Designing an antibody Fv against a DUF7848 domain-containing protein

The target is a DUF7848 domain-containing protein from Streptomycetaceae, possibly a single domain of it: MSAETVHRHADWVIRKEPAPEAPTAVHEVECTTCAHSSGAADTADSVYEWAARHAAQQPLHTGFRETVHRFWRAFPAV

The starting design is an antibody Fv: VH: EVQLVESGGGLVQPGGSLRLSCAASGFTDDYYYQDWVRQAPGKGLEWVADVSLENGAAIYNQRFKGRFTLSVDRSKNTLYLQMNSLRAEDTAVYYCARTRRFIKAMDYWGQGTLVTVSS VL: DIQMTQSPSSLSASVGDRVTITCKASQDIFFFLAWYQQKPGKAPKLLIYSADTLQTGVPSRFSGSGSGTDFTLTISSLQPEDFATYYCQQGRQRLYTFGQGTKVEIK

Modelled complex:
Amino acid sequence: MSAETVHRHADWVIRKEPAPEAPTAVHEVECTTCAHSSGAADTADSVYEWAARHAAQQPLHTGFRETVHRFWRAFPAV
Amino acid sequence: EVQLVESGGGLVQPGGSLRLSCAASGFTDDYYYQDWVRQAPGKGLEWVADVSLENGAAIYNQRFKGRFTLSVDRSKNTLYLQMNSLRAEDTAVYYCARTRRFIKAMDYWGQGTLVTVSS
Amino acid sequence: DIQMTQSPSSLSASVGDRVTITCKASQDIFFFLAWYQQKPGKAPKLLIYSADTLQTGVPSRFSGSGSGTDFTLTISSLQPEDFATYYCQQGRQRLYTFGQGTKVEIK
């Protein structure tokens, strides 16, 4: 099996979206206390760093929700 | 089904105040923001503020410099926009809208309430 | 702030025409692009979200494409009820911002 994540079901295979313009994943974190957010980003570390900076500035704001969009494509099995 | 009904618009003098209301119904979960968006006559759309239905926290367009404040009456499912120190350029139709949290698009809009600021 | 620029500002078209409206973001907004239709005296109506996904109840003659900074709304065969103003909107981050609008008029 290659390094890619694969899911097989009958005549279909699910793989990461191969289109070169598609991001690998899109991340956002939102403070569950004040609703401010990192905005969307294509690197997870940048949104986690935003959350750390937010908590440093607002020490009572320690809870966050992360939203992650991942892109997958189904192909007929060979 | 989902309804958003604005009220409270009218004529007000510069420097005055006005409170807009948005009565909401038909929401089945709290994965939404409730927004105010305004449109000056003959102009485009401008986002004013929203409130998270999950926790009641509000985010404001800084252009209004604290002149506008959101509040929520959960017993009436009503969002309020308190507008203070009104100026002629605040003349607009004010829409209440619902933003789907995960796609960041406004899927339902009220019909708007007109605010006119003039002497 | 993320600026959204639409083109054209207005266009004239006939029933049955294919209409294309473009929207450009001042920075990468990934797929967080919505399109709205607004008729005179009415509230905006969501047509497309996530760049290319039709809102429930929207006719299939409407389609969206693009990602990153360049986005397109297409009406494949213009109908009488499609004469309106169209707005794009970015949702990558607050402050949410709209394009200046594109007015589609009957020729």
């Amino acid at each position: 099996m290659s390094a890619e994540t694969v899911h097989r079901h009958a005549d279909w295979v699910i793989r990461k979206e191969p289109a070169p313009e598609a991001p690998t994943a899109v991340h956002e974190v939102e403070c569950t206390t004040c609703a401010h957010s990192s905005g969307a980003a294509d690197t997870a570390d940048s949104v986690y760093e935003w959350a750390a900076r937010h908590a440093a500035q607002q020490p009572l704001h320690t809870g966050f929700r992360e939203t992650v969009h991942r892109f997958w494509r189904a192909f007929p099995a060979v | 089904e989902v309804q958003l009904v604005e009220s409270g618009g009218g004529l007000v003098q510069p420097g005055g105040s006005l409170r807009l209301s948005c009565a909401a119904s038909g929401f089945t979960d709290d994965y939404y923001y409730q927004d105010w968006v305004r449109q000056a006559p003959g102009k485009g759309l401008e986002w004013v503020a929203d409130v998270s239905l999950e926790n009641g926290a509000a985010i404001y367009n800084q252009r209004f410099k604290g002149r506008f404040t959101l509040s929520v009456d959960r017993s009436k499912n009503t969002l309020y926009l308190q507008m203070n120190s009104l100026r002629a350029e605040d003349t607009a139709v004010y829409y209440c809208a619902r933003t789907r949290r995960f796609i960041k698009a406004m899927d339902y809009w009220g019909q708007g309430t007109l605010v006119t600021v003039s002497s | 702030d993320i600026q959204m620029t639409q083109s054209p500002s207005s266009l004239s078209a006939s029933v049955g025409d294919r209409v294309t409206i473009t929207c450009k973001a001042s920075q990468d907004i990934f797929f967080f692009l919505a399109w709205y239709q607004q008729k005179p005296g009415k509230a905006p109506k969501l047509l497309i979200y996530s760049a290319d996904t039709l809102q429930t109840g929207v006719p299939s003659r409407f389609s969206g494409s693009g990602s990153g900074t360049d986005f397109t709304l297409t009406i494949s065969s213009l109908q009488p009820e499609d004469f309106a103003t169209y707005y794009c909107q970015q949702g990558r981050q607050r402050l949410y911002t709209f394009g200046q609008g594109t007015k589609v008029e009957i020729k």

All structures and binding effects here are computed predictions, and none is measured. Numbering runs sequentially along each chain. H: and L: mark the binder's heavy and light chains, and target residues have no prefix.

The heavy chain faces charged residues on the target's strands. H:K104 forms a salt bridge with E28, H:R101 with E30 and H:E54 with R65, while H:Y33 hydrogen-bonds to E30 and H:F102 rests on T67. CDR-H2 also follows the target loop from T32 to H36. In the light chain, L:F30, L:F31 and L:F32 cover V26, H69, F71 and the stretch from A40 to D42, and L:R92 and L:R94 hydrogen-bond to the backbone of A40 and A35, respectively. Each candidate is made from and compared with the best design so far, called the parent.

1. Does H:Y33R, which replaces the CDR-H1 tyrosine bonded to E30, reduce the binder's affinity? Yes, predicted affinity decreases. The arginine only grazes E30 and A35, and H:R101 loses its salt bridge with E30 and leans against R65. A positive charge near a glutamate looks attractive, but this one seems to disturb an existing pair without forming its own.

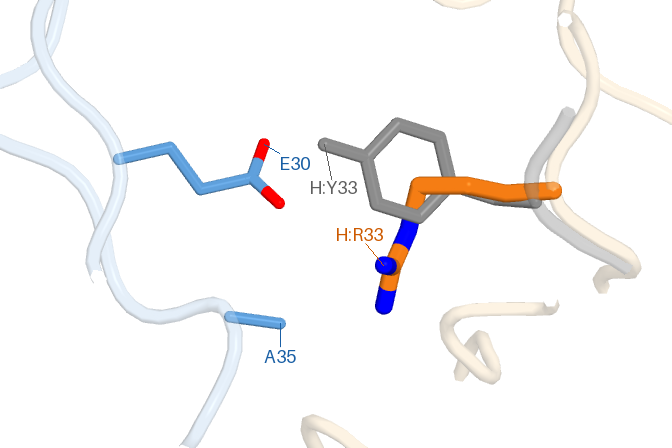
H:Y33R beside E30 and A35, with the old side chain gray, the new one orange and target residues blue. Here and below, any dashes link polar atoms that lie close in one sampled model; the text goes by what most predictions agree on, which may be fewer bonds.

2. Are H:S52G and L:F31G tolerated together, given that the serine brushes A35 and the phenylalanine lies against V26, H69 and F71? No, predicted affinity falls sharply, and the binder cannot be placed reliably. Stripping a ring from that largely nonpolar patch is a likely cause, though either glycine could also loosen its loop.

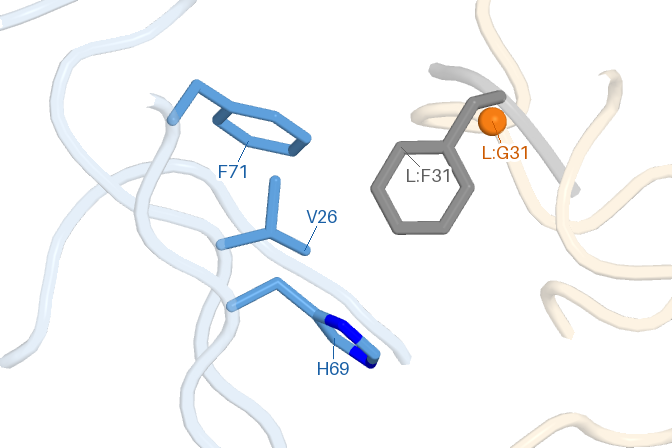
L:F31G with target residues V26, H69 and F71.

3. What does pairing H:Y33R with L:R94A do to binding, when the old residues hydrogen-bond to E30 and the A35 backbone, respectively? It greatly weakens predicted binding, leaving no dependable model of the complex. H:Y33R alone costs less, so removing the CDR-L3 arginine probably adds to the damage.

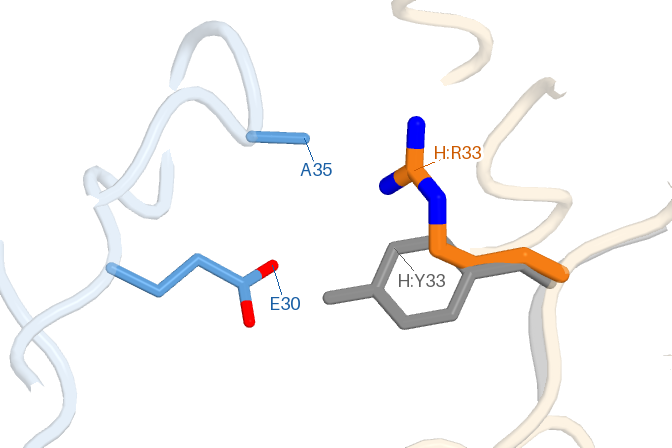
H:Y33R with target residues E30 and A35.

4. Does L:Q93K, at a CDR-L3 glutamine that just reaches G39, reduce affinity? No, computed affinity seems steady. The lysine touches G39 just as lightly, which suggests that this position contributes little and can accept a positive charge. With no clear gain, the parent is kept.

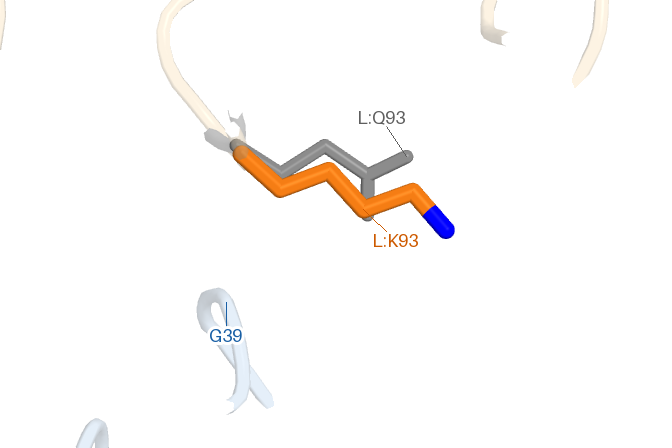
L:Q93K with target residue G39.

5. Are L:R92E and L:L95P tolerated, where the arginine lies against A40 and bonds to its backbone, and the leucine has no lasting target contact? No, much of the predicted affinity is lost, and no trustworthy binding position emerges. Glutamate cannot donate a side-chain hydrogen bond as arginine can, and it brings negative charge toward the loop bearing D42. Proline may also reshape CDR-L3, so the blame cannot be divided.

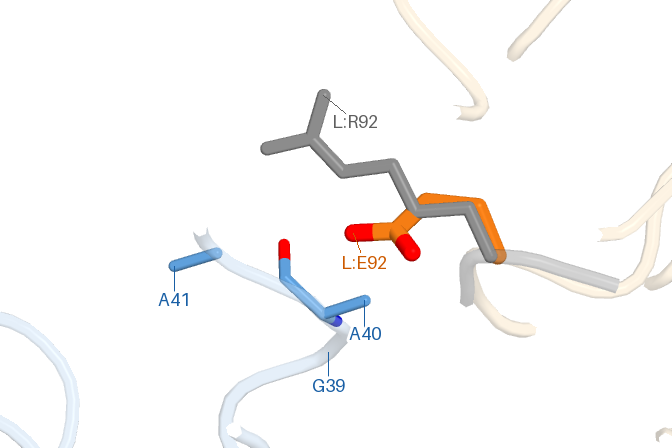
L:R92E, overlaid on the parent's pose, with target residues G39, A40 and A41.

6. What does H:A58L do, enlarging a CDR-H2 alanine that skims C34? It weakens modelled binding. The leucine makes no consistent contact with the target, so the extra bulk buys no packing. It may unsettle the neighboring H:A57 and H:I59, but the contacts do not show a clear cause.

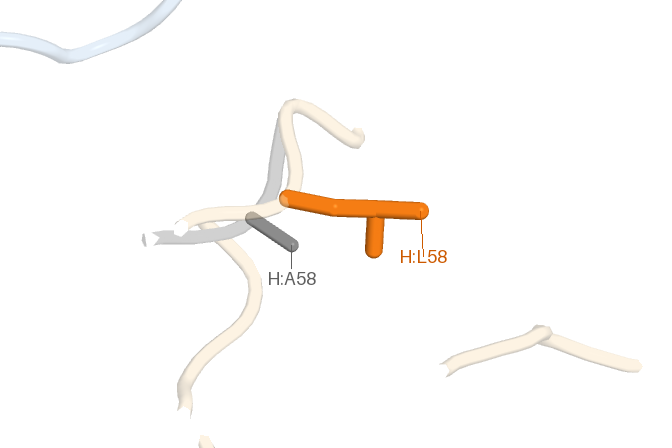
H:A58L, with no target residue near enough to be drawn.

7. Do H:I59H and L:F31Y reduce affinity, replacing the isoleucine against A35 and H36 and the ring against V26, H69 and F71? Yes, predicted affinity drops steeply, and the binder's placement becomes uncertain. Both replacements add polar groups to packed surfaces, where they may lack hydrogen-bond partners. Either or both could be responsible.

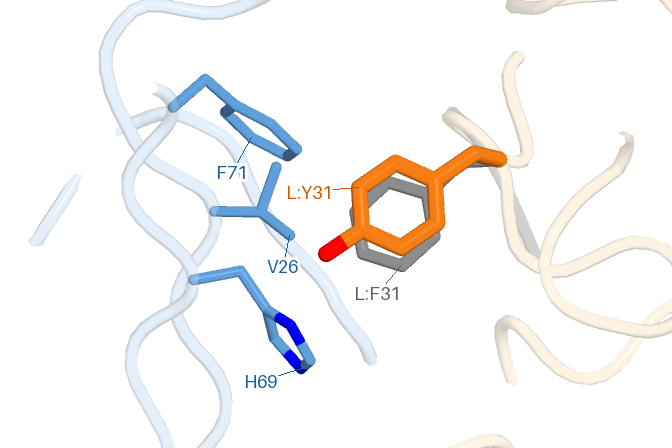
L:F31Y, overlaid on the parent's pose, with target residues V26, H69 and F71.

8. Are H:A58Y and H:K104A tolerated, given the alanine's faint contact with C34 and the lysine's salt bridge with E28? No, the computed loss of affinity is large, with no credible docked arrangement. Alanine cannot pair with E28, which is a plausible cost. However, leucine at H:58 is already unfavorable, so the bulky tyrosine may contribute too.

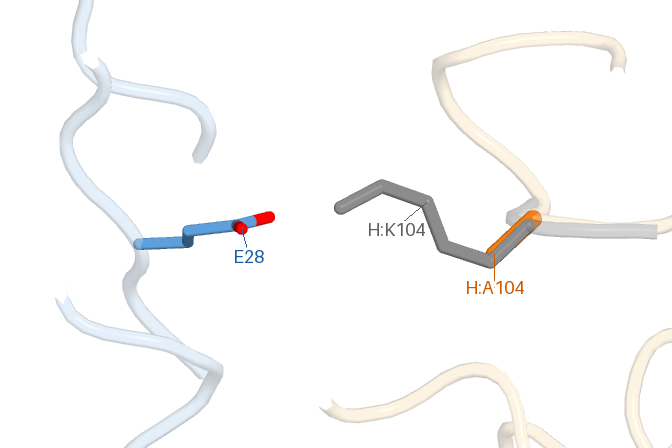
H:K104A, overlaid on the parent's pose, with target residue E28.

9. What does H:Y33F do, removing the hydroxyl from the tyrosine that hydrogen-bonds to E30? It strengthens predicted binding, and this candidate becomes the parent. The ring now settles against A35, and H:F102 gains contact with R65. The improvement comes even though L:R94 loses its bond to A35 and L:D28 approaches the like-charged D42. Taken with the arginine result, this suggests that H:33 is better suited to nonpolar packing than to offering E30 a polar partner.

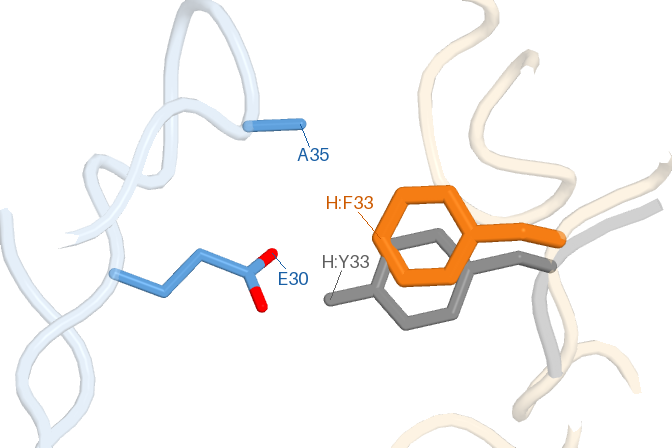
H:Y33F with target residues E30 and A35.

10. Do H:F102I and L:Y96F reduce affinity, when the phenylalanine leans on R65 and the tyrosine has no persistent target contact? Yes, affinity is predicted to decrease. The isoleucine only brushes T67 and H69, and L:F96 stays clear of the target. H:F33 loses its packing with A35, although L:R94 regains its bond there. A flat ring probably suits the face of R65 better than a branched chain does, but L:Y96F could also matter.

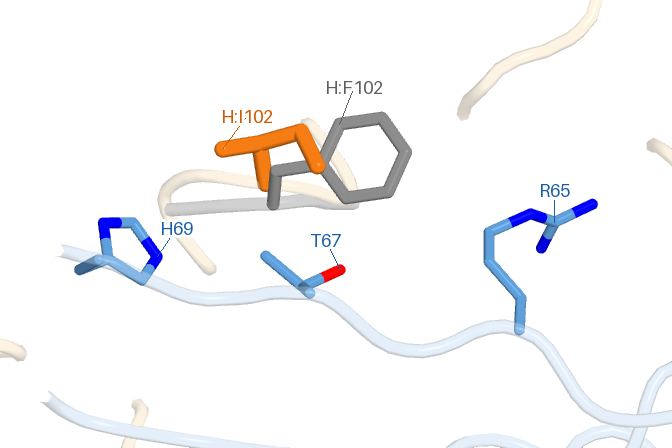
H:F102I with target residues R65, T67 and H69.

11. Is H:F102I, again replacing the ring against R65, tolerated alongside H:D29G, at an aspartate with no regular target contact? No, some predicted affinity is lost. The isoleucine nestles against T67 in place of R65, and the glycine stays out of contact. Two weaker candidates now share H:F102I, which points to the missing ring, although that replacement is never tested alone.

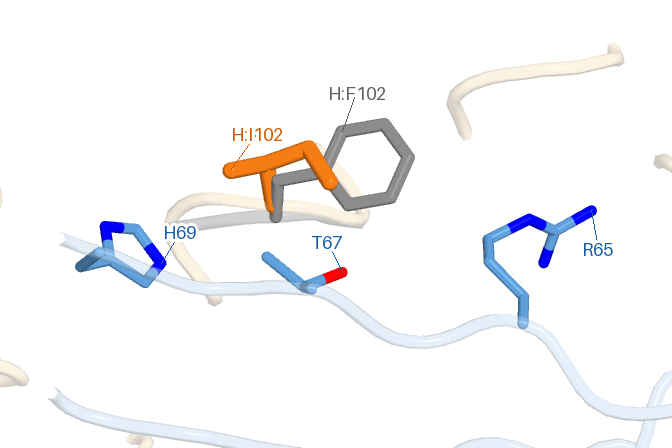
H:F102I with target residues R65, T67 and H69.

12. What do H:I59F and L:F32D do, where the isoleucine meets A35 and H36 and the phenylalanine covers V26 and A40? They severely weaken modelled binding, and the Fv finds no convincing position. Aspartate puts a charge against nonpolar side chains, which is usually costly, while the larger ring at H:59 may crowd the target loop. Their effects cannot be separated.

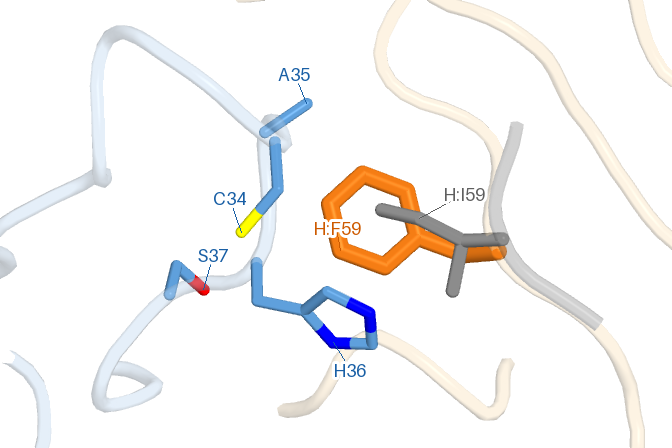
H:I59F, overlaid on the parent's pose, with target residues C34, A35, H36 and S37.

13. Does H:E54T reduce affinity, given that the glutamate pairs with R65 but also sits near the like-charged E30? Yes, computed affinity decreases. The shorter, neutral threonine keeps no stable contact with the target, and the return of the L:R94 bond to A35 does not compensate. The salt bridge appears to be worth more than relief from the repulsion.

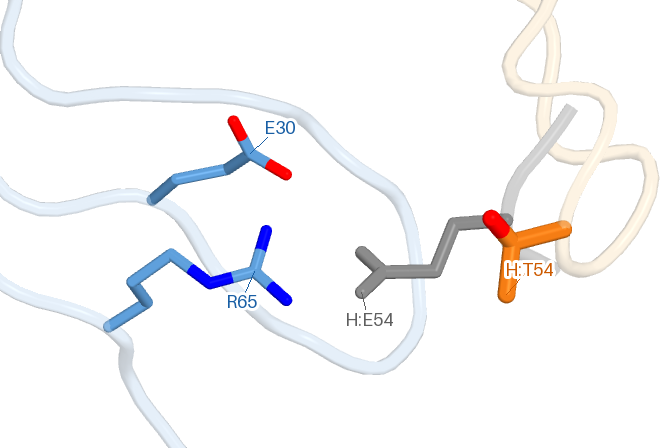
H:E54T with target residues E30 and R65.

14. Is H:E54Q tolerated, keeping the length of the glutamate between E30 and R65 while removing its charge? No, predicted affinity falls a long way, even though the glutamine hydrogen-bonds to R65. Both neutral replacements fare worse than glutamate, so the charge itself seems to matter. The contacts do not explain why glutamine costs more than threonine.

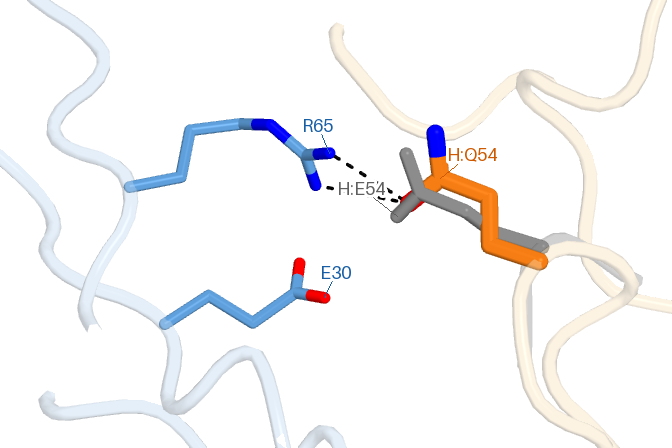
H:E54Q with target residues E30 and R65.

15. What do H:Y31D and H:T99K do, at CDR-H1 and CDR-H3 positions that make no sustained contact with the target? They strengthen predicted binding, and both join H:Y33F in the new parent. Neither new residue engages the target directly. L:R94 recovers its bond to A35 and L:D28 is no longer close to D42, but the same shifts occur in weaker candidates. An effect on loop shape or electrostatics is possible, and neither replacement can be credited alone.

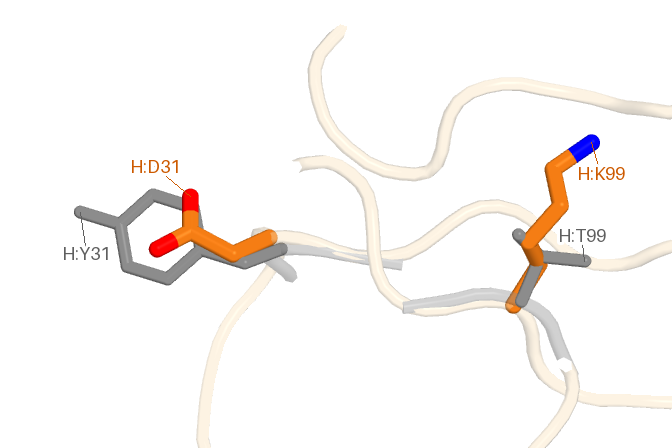
H:Y31D and H:T99K, with no target residue near enough to be drawn.

16. Do H:N55D and L:F32I reduce affinity, replacing the asparagine bonded to the T32 backbone and the ring over V26 and A40? Yes, the predicted decrease is large, and the complex cannot be modelled with confidence. Aspartate lacks the amide that can donate a hydrogen bond, and it adds negative charge next to H:E54. Isoleucine remains nonpolar but may cover less surface than the ring, so either could be at fault.

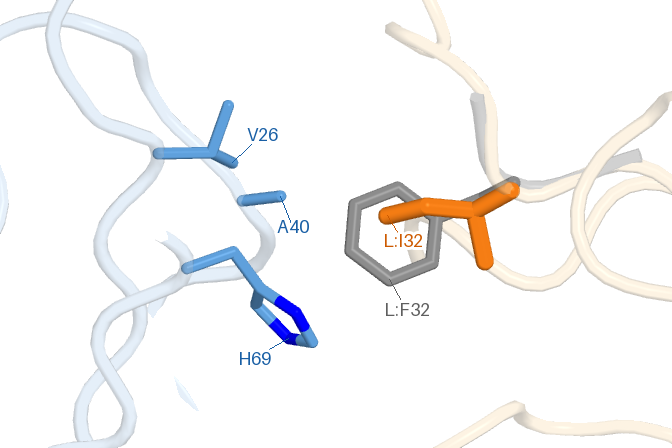
L:F32I, overlaid on the parent's pose, with target residues V26, A40 and H69.

The best design overall is candidate 15, which carries H:Y31D, H:Y33F and H:T99K: VH: EVQLVESGGGLVQPGGSLRLSCAASGFTDDDYFQDWVRQAPGKGLEWVADVSLENGAAIYNQRFKGRFTLSVDRSKNTLYLQMNSLRAEDTAVYYCARKRRFIKAMDYWGQGTLVTVSS VL: DIQMTQSPSSLSASVGDRVTITCKASQDIFFFLAWYQQKPGKAPKLLIYSADTLQTGVPSRFSGSGSGTDFTLTISSLQPEDFATYYCQQGRQRLYTFGQGTKVEIK

Its predicted binding is far better than that of the starting design, and its modelled interface is moderately confident.

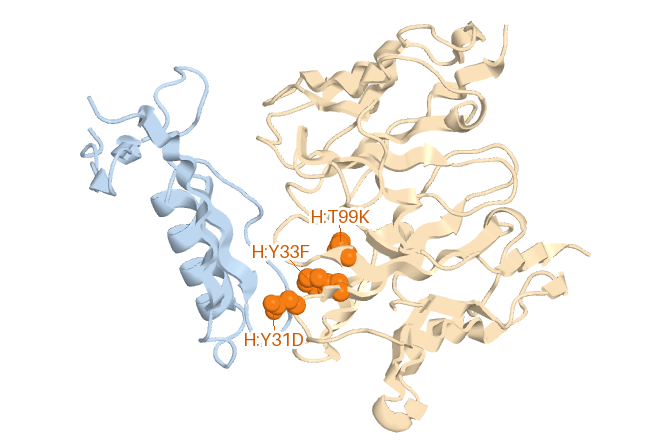
The final complex, with the target pale blue, the binder pale orange and side chains that differ from the start as orange spheres.

What does this target want from a binder? The predictions favor opposite charges along its strands: glutamate at H:54 for R65, arginine at H:101 for E30 and lysine at H:104 for E28. Of these, only H:54 is tested alone. They also favor a nonpolar ring at H:33 against A35 and, less certainly, a ring at H:102 against R65 and T67. H:D31 and H:K99 are favored as a pair, without direct contact.

The best model keeps phenylalanines at L:30, L:31 and L:32 over the surface around V26, A40, H69 and F71. Along the target's loop, it uses H:A57 and H:I59 for compact nonpolar packing, and H:N55, L:R92 and L:R94 for backbone hydrogen bonds. Support for these comes from modelled contacts and, for some, from paired replacements.

The predictions argue against arginine at H:33, a neutral residue at H:54 and extra bulk at H:58. More tentatively, they disfavor shrinking the light-chain rings, making them polar, or putting acids in place of the residues that bond to the target's backbone.